User: Which surface of the target does this binder cover?

Reply: The target is the crossover junction endodeoxyribonuclease RusA, and the binder, a nanobody, covers a largely helical face and its neighbouring loops. All structures and outcomes here are computed predictions, not measurements.

User: Here are the sequences, numbered sequentially rather than by an antibody scheme.

Target: MILELPYPPSVNTYWRANGKRRFISKEGVLFKTAVQAICFRDKVGSFGDARLSVNIYIHPRSRRIFDLDNCLKAILDALMSAGVYDDDSQIDMLSIARSTPKPGGSAVVTISEYGTKG

Starting binder: QVQLQESGGGLVQPGGSLRLSCAASGRTLDNYNRSWFRQAPGKEREFVATAVDLYGKSFYADSVQGRFTVSRDNAKNTVYLQMNSLKPEDTAVYYCAIWDVNSRRGEYDYWGQGTQVTVSS

The two are predicted to dock like this:
């Protein structure tokens, strides 16, 4: 399964705090909503509780240097909330890489069942 | 709790236009988004459109891309679906739906009652 998602918010802006409470930021809400809409548009099914391999290519908005792992939390959280899988603990193989910049940026996510090897 | 009310459905000839409205009331709503779905007799409910203001993008089913436009009036807590160049295959009950982004069920949590759109000569 291959999904093209909007550019994710950074983990540093994904959560907001109000006193001791944490909640999703506005950007986080909009990102999750977009991912949900894409999953329904493309009729993306659920892997349920299967063991998963997840590969992510990030198309940055510019050539500016950024930490790849800052993009990861929003993507995995949005896919789980959209019901693509039940829990991110199902992921046995995970890779994330930079790709070429694109206007507006994007994330290309490939998900498949992971075998029992290893 | 959120309640949704659709309006603007009706009977229209092929090539015609309709604008649907979805007004929301109750708890509001940074954690919610509205999407349009439709269900024709004997078919599964299908996604139509959502108006997400993430980098200025909205998302549409391929079958309606270029003919339907979603817009919002945040002051009225209302979302619109402008349907142009209507075809008989657009005949369906149209539903407005919201999901709670904090849910982990991958389902829309709140649905309106629906409004009938009939495209017929």
């Amino acid at each position: 399964m291959i999904l093209e998602l909007p550019y994710p918010p950074s983990v540093n802006t994904y959560w907001r705090a109000n006193g001791k409470r944490r909640f999703i930021s506005k950007e986080g809400v909009l990102f999750k909503t977009a991912v949900q809409a894409i999953c329904f548009r493309d009729k993306v099914g659920s892997f349920g509780d299967a063991r998963l391999s997840v590969n992510i290519y990030i198309h940055p908005r510019s050539r500016r240097i950024f930490d790849l792992d800052n993009c990861l939390k929003a993507i995995l959280d949005a896919l789980m909330s959209a019901g693509v899988y039940d829990d991110d603990s199902q992921i046995d193989m995970l890779s994330i890489a930079r790709s070429t910049p694109k206007p507006g940026g994007s994330a290309v996510v490939t998900i498949s069942e992971y075998g029992t090897k290893g | 709790q959120v309640q949704l009310q659709e309006s603007g459905g009706g009977l229209v000839q092929p090539g015609g236009s309709l604008r649907l409205s979805c007004a929301a009331s109750g708890r509001t709503l940074d954690n919610y988004n509205r999407s349009w779905f439709r269900q024709a007799p004997g078919k599964e409910r299908e996604f139509v459109a959502t108006a997400v203001d993430l980098y200025g993008k909205s998302f549409y089913a391929d079958s309606v891309q270029g003919r339907f436009t979603v817009s919002r009036d945040n002051a009225k807590n209302t979302v619109y679906l402008q349907m142009n160049s209507l075809k008989p295959e657009d005949t369906a009950v149209y539903y407005c739906a919201i999901w709670d982004v904090n849910s982990r069920r991958g389902e829309y949590d709140y649905w309106g009652q629906g409004t009938q759109v009939t495209v017929s000569s």

Do T50A and Y55I, both in CDR2, make this a better binder?

Reply: No, it's predicted to be no different. Ala50 keeps only a faint touch on the target's Ala37. Ile55 still meets target Pro6 but loses Tyr55's packing and hydrogen bond with Tyr7, suggesting these are dispensable. The starting design remains the incumbent.

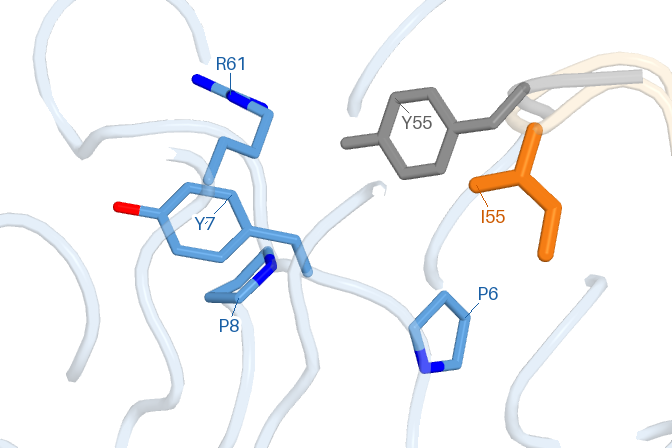
Y55I near target Pro6 and Tyr7, with the old side chain gray, the new one orange and target residues blue. Here and below, any dashes link polar atoms that lie close in one sampled model; the text follows the consensus of the predictions, so the two can differ.

User: Label the mutant with F59Y in CDR2 and G106P in CDR3 as gain, loss or neutral.

Reply: A predicted gain, and the new incumbent. Tyr59 adds the target's Ala37 to its predecessor's contacts with Ala34 and Ile38. Pro106 trades glycine's backbone hydrogen bond with target Ser81 for one with Gln36, and rests against Gly83. Either substitution could be responsible.

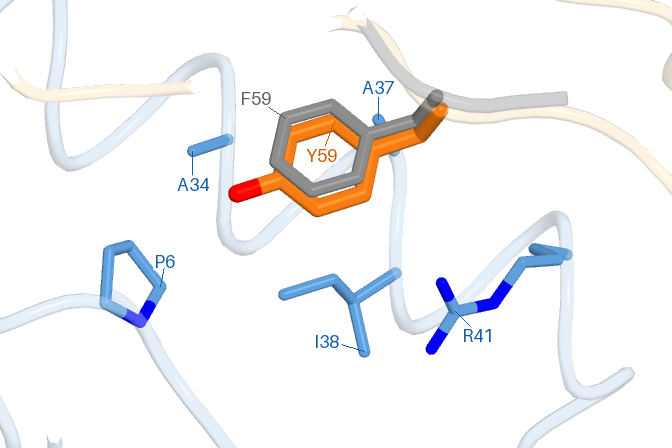
F59Y beside target Ala34, Ala37 and Ile38.

User: Would I regret ordering Y32F, in CDR1, with Y59D?

Reply: Probably; predicted binding gets much worse. Binder Tyr32 only grazes the target's Val29, whereas Tyr59 covers a hydrophobic patch that plausibly suits aspartate poorly. The mutant has no reliable pose, so this remains an inference.

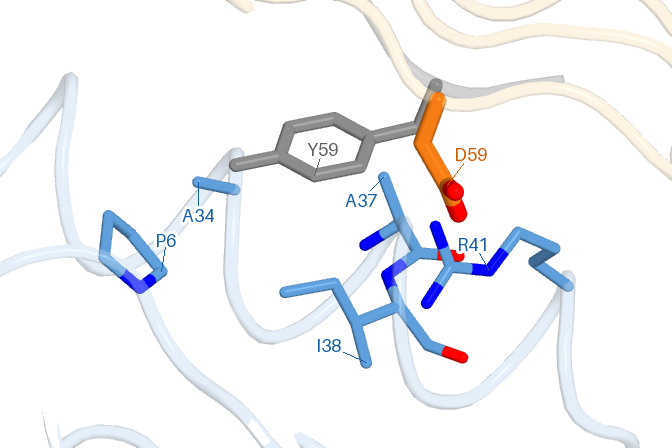
Y59D, laid onto the earlier design's pose, near target Ala34, Ala37 and Ile38.

User: Where does R105L, in CDR3, stand relative to the incumbent?

Reply: Behind it, as modelled. Arg105 brushes the target's Ser81, leucine makes no lasting contact, and binder Pro106 loses its bond to target Gln36. This peripheral position may prefer a polar side chain.

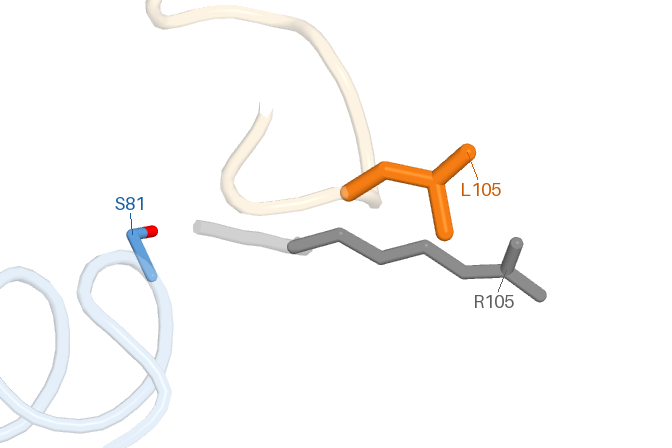
R105L beside target Ser81.

User: Tell me plainly whether Y59R with R104T, in CDR3, helps or harms binding.

Reply: It harms predicted binding badly, leaving no trustworthy pose. Arg104 only skims the target's Met80 and Ser81. Swapping the binder's Tyr59 ring for a charge over Ala34, Ala37 and Ile38 is the likelier cause, though it isn't isolated.

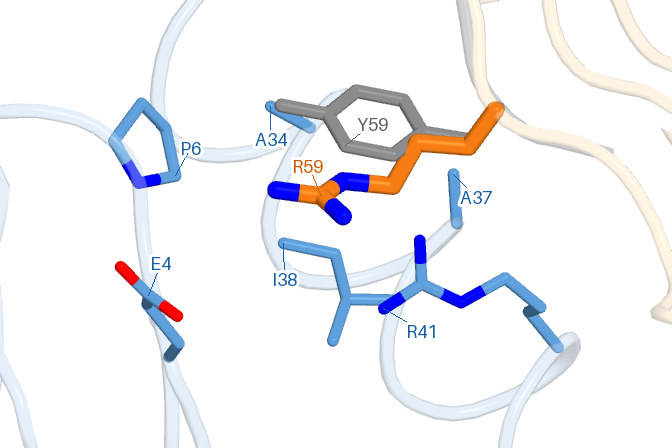
Y59R, laid onto the earlier design's pose, near target Ala34, Ala37 and Ile38.

User: What's the effect of V101L with R104F, both in CDR3?

Reply: Negative, by prediction. Leu101 still lies against the target's Val29 but loses valine's backbone hydrogen bond to Lys32. Phe104 leaves target Met80 and Ser81 and merely grazes Arg22. The loop may sit less well, through either substitution.

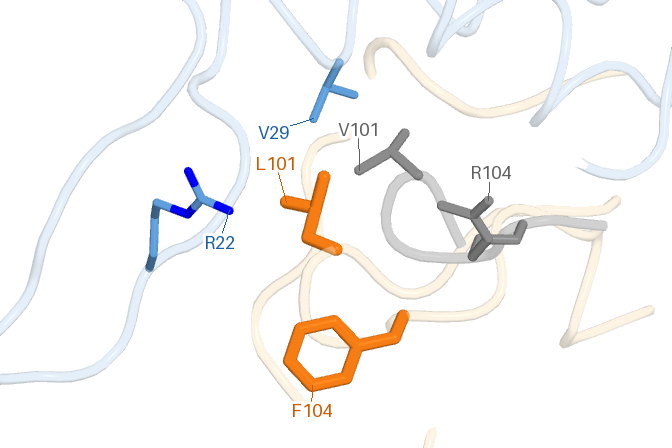
V101L and R104F near target Val29 and Arg22, with the old binder laid onto the new pose.

User: Does Y59F with W99G, in CDR3, make a better binder?

Reply: No, a worse one in the model. Phe59 keeps tyrosine's contacts, but glycine gives up Trp99's packing against the target's Lys32, Thr33, Gln36 and Ser81. Losing that broad ring is the probable cost.

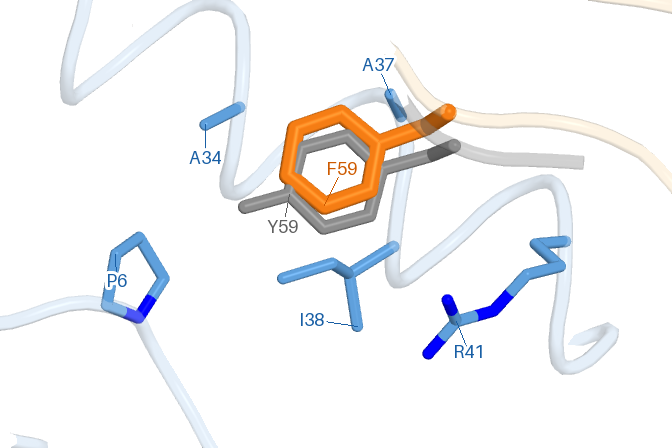
Y59F beside target Ala34, Ala37 and Ile38.

User: Is Y32S with R105K a gain, a loss or neutral?

Reply: Neutral for predicted binding, so the incumbent stays. Like their predecessors, Ser32 and Lys105 just brush the target's Val29 and Ser81, respectively. The binder apparently needs no ring at 32, and lysine preserves the charge at 105.

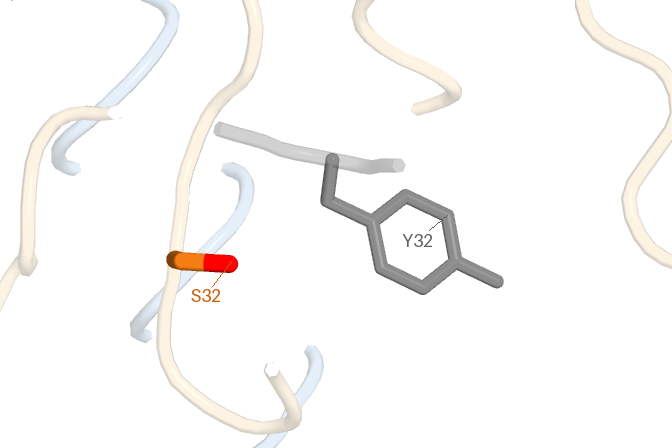
Y32S, with the old binder laid onto the new pose and no target residue close enough to draw.

User: Is N33S, in CDR1, something I'd regret ordering?

Reply: No, it improves predicted binding and becomes the incumbent. Both side chains sit against the target's Thr33, but the smaller serine may let CDR3 resettle. Binder Val101 gains packing on target Lys32 and Tyr108 hydrogen-bonds to Gln36, while Trp99 loses Lys32 and Thr33, and Pro106 its Gln36 bond.

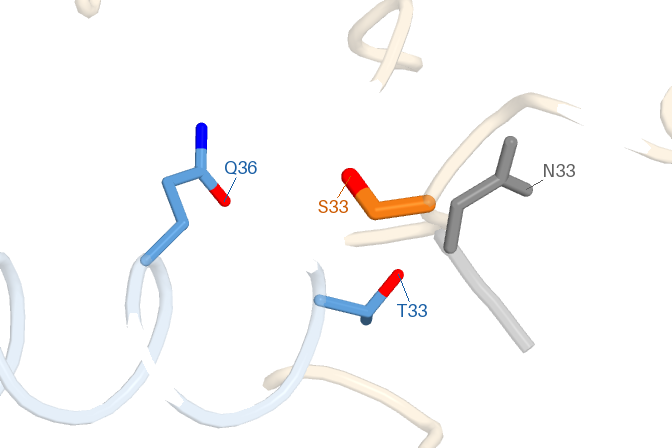
N33S near target Thr33 and Gln36.

User: Where does S33N with N102A, in CDR3, stand against the incumbent?

Reply: It's predicted to fall behind. Asn33 still meets the target's Thr33, while Ala102 loses asparagine's light touch on Ile24 and Lys32. Undoing the helpful serine could suffice, so alanine's effect is unclear.

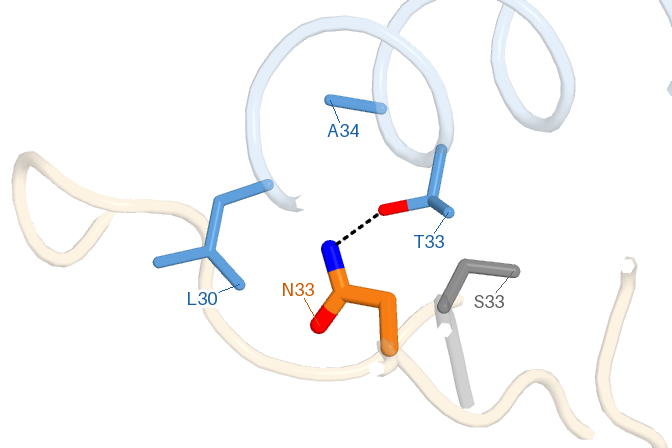
S33N near target Leu30, Thr33 and Ala34, with the old binder laid onto the new pose.

User: Plainly, does R104E help or harm?

Reply: It harms computed binding. Arginine grazes the target's Met80, and glutamate finds no stable contact. Target Asp77, the arginine's salt-bridge partner in the starting design, may repel an acid.

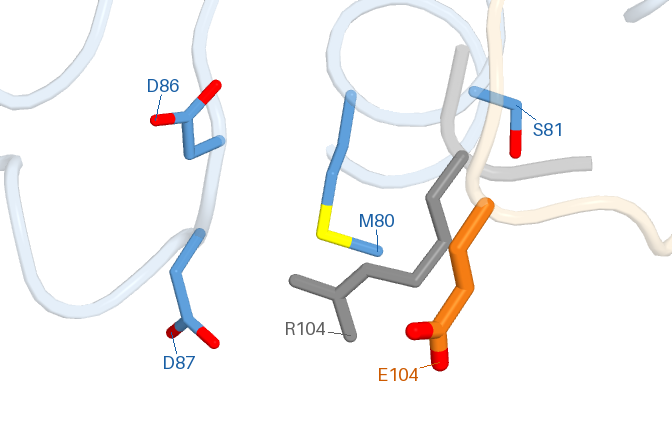
R104E near target Met80, Ser81, Asp86 and Asp87.

User: What's the effect of R105K alone?

Reply: Neutral, as predicted, and it isn't kept. Lysine brushes the target's Ser81 as arginine does, consistent with either long, positive side chain serving here.

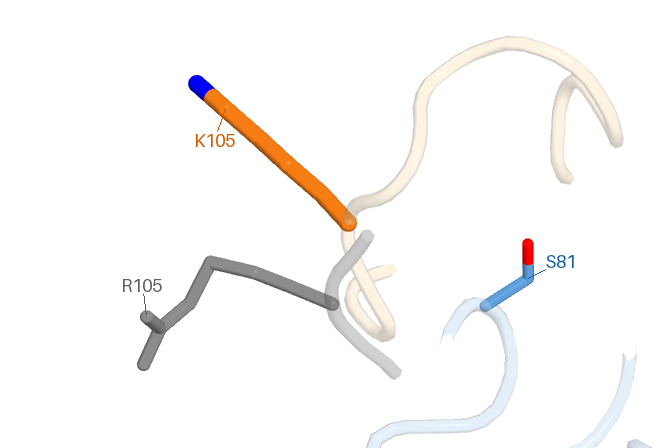
R105K beside target Ser81.

User: Does R104H make this a better binder?

Reply: No, it's modelled as no different, and the incumbent stands. Histidine extends arginine's faint contact with the target's Met80 to Asp77 and Ser81, but engages none firmly.

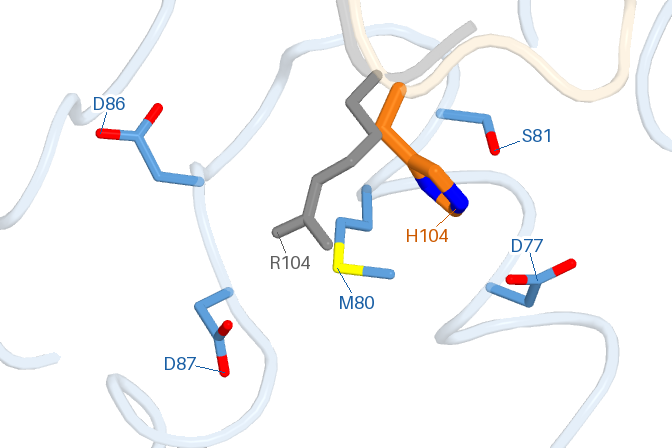
R104H near target Asp77, Met80 and Ser81.

User: Label P106R as gain, loss or neutral.

Reply: A computed gain, carried forward. Proline rests on the target's Gly83, whereas arginine lies against Phe40 and hydrogen-bonds to the backbone of Val44 and Ala82. Its length and hydrogen-bond donors seem well matched to those carbonyls. Binder Trp99 also gains contact with Ala82.

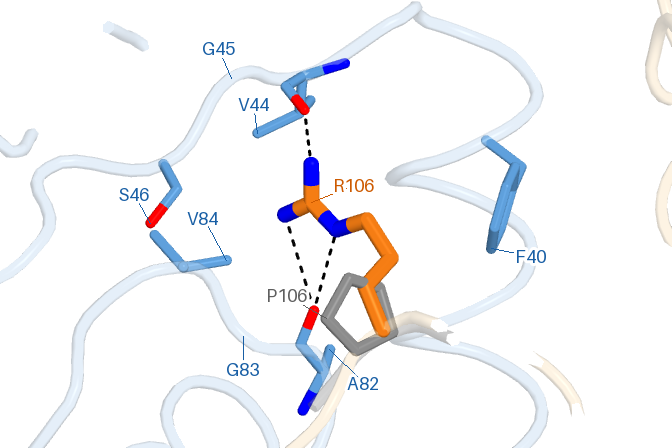
P106R near target Phe40, Val44, Ala82 and Gly83.

User: Would I regret ordering L54E, in CDR2, with R104Y?

Reply: No, predicted binding improves, making this the incumbent. Glu54 abandons leucine's packing on the target's Pro6, Leu30 and Phe31, and binder Tyr55 lets go of Pro6 and Tyr7. But where arginine skims target Met80 and Ser81, Tyr104 presses against both and Asp77, and hydrogen-bonds to Lys32 and Asp77. Tyrosine probably drives the gain, though it isn't tested alone.

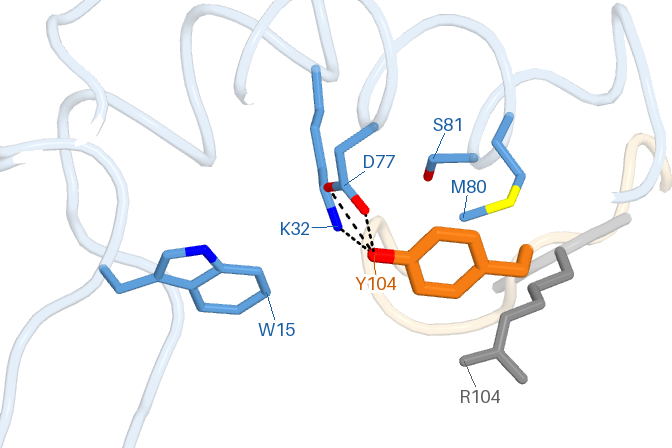
R104Y among target Trp15, Lys32, Asp77, Met80 and Ser81.

User: Where does A51H, in CDR2, with Y104L stand relative to the incumbent?

Reply: Far behind, by prediction. His51, like alanine, hardly reaches the target's Thr33. Leu104 loses tyrosine's hydrogen bonds and only grazes target Met80 and Ser81, while binder Val101 loses its backbone bond to Ser81. That points to the tyrosine's importance, although histidine's bulk may contribute.

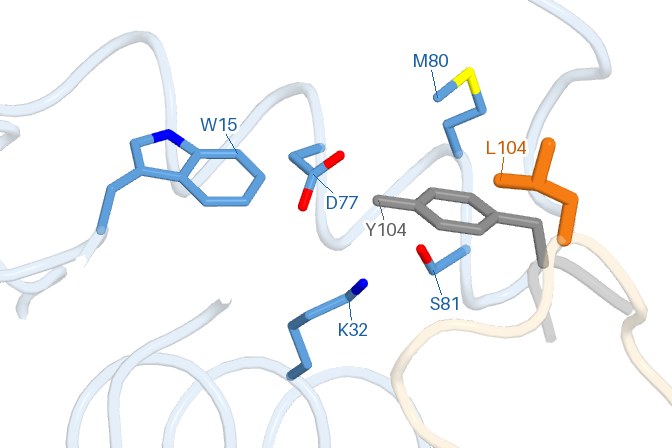
Y104L near target Lys32, Asp77, Met80 and Ser81.

User: Which design comes out best overall?

Reply: The one carrying N33S, L54E, F59Y, R104Y and G106R, the last by way of proline. Its modelled interface is confident, and it's predicted to bind far better than the start.

Final binder: QVQLQESGGGLVQPGGSLRLSCAASGRTLDNYSRSWFRQAPGKEREFVATAVDEYGKSYYADSVQGRFTVSRDNAKNTVYLQMNSLKPEDTAVYYCAIWDVNSYRREYDYWGQGTQVTVSS

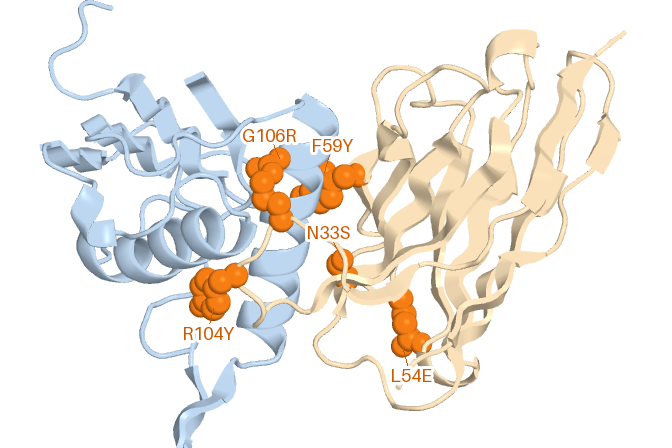
The whole final complex, with the target pale blue, the binder pale orange and side chains that differ from the start as orange spheres.

User: What does this target want from a binder?

Reply: The predictions favor hydrophobic cover along the target's helix from Val29 to Phe40. Binder Val52 and Tyr59 lie over Leu30, Ala34 and Ile38, framework Phe37 and Phe47 meet Phe40, and Trp99, Val101 and Tyr108 cover Gln36, Val29 and Lys32 between them. A small serine suits binder position 33.

They also favor side chains that both pack and hydrogen-bond: tyrosine at 104, bridging target Lys32 and Asp77, and arginine at 106, reaching the Val44 backbone. Contacts with target Pro6 and Tyr7 look expendable.

They argue against glutamate at binder position 104 and leucine at 105. Less certainly, since these come from paired substitutions, they disfavor a charge at 59, glycine at 99, and a purely hydrophobic side chain at 104.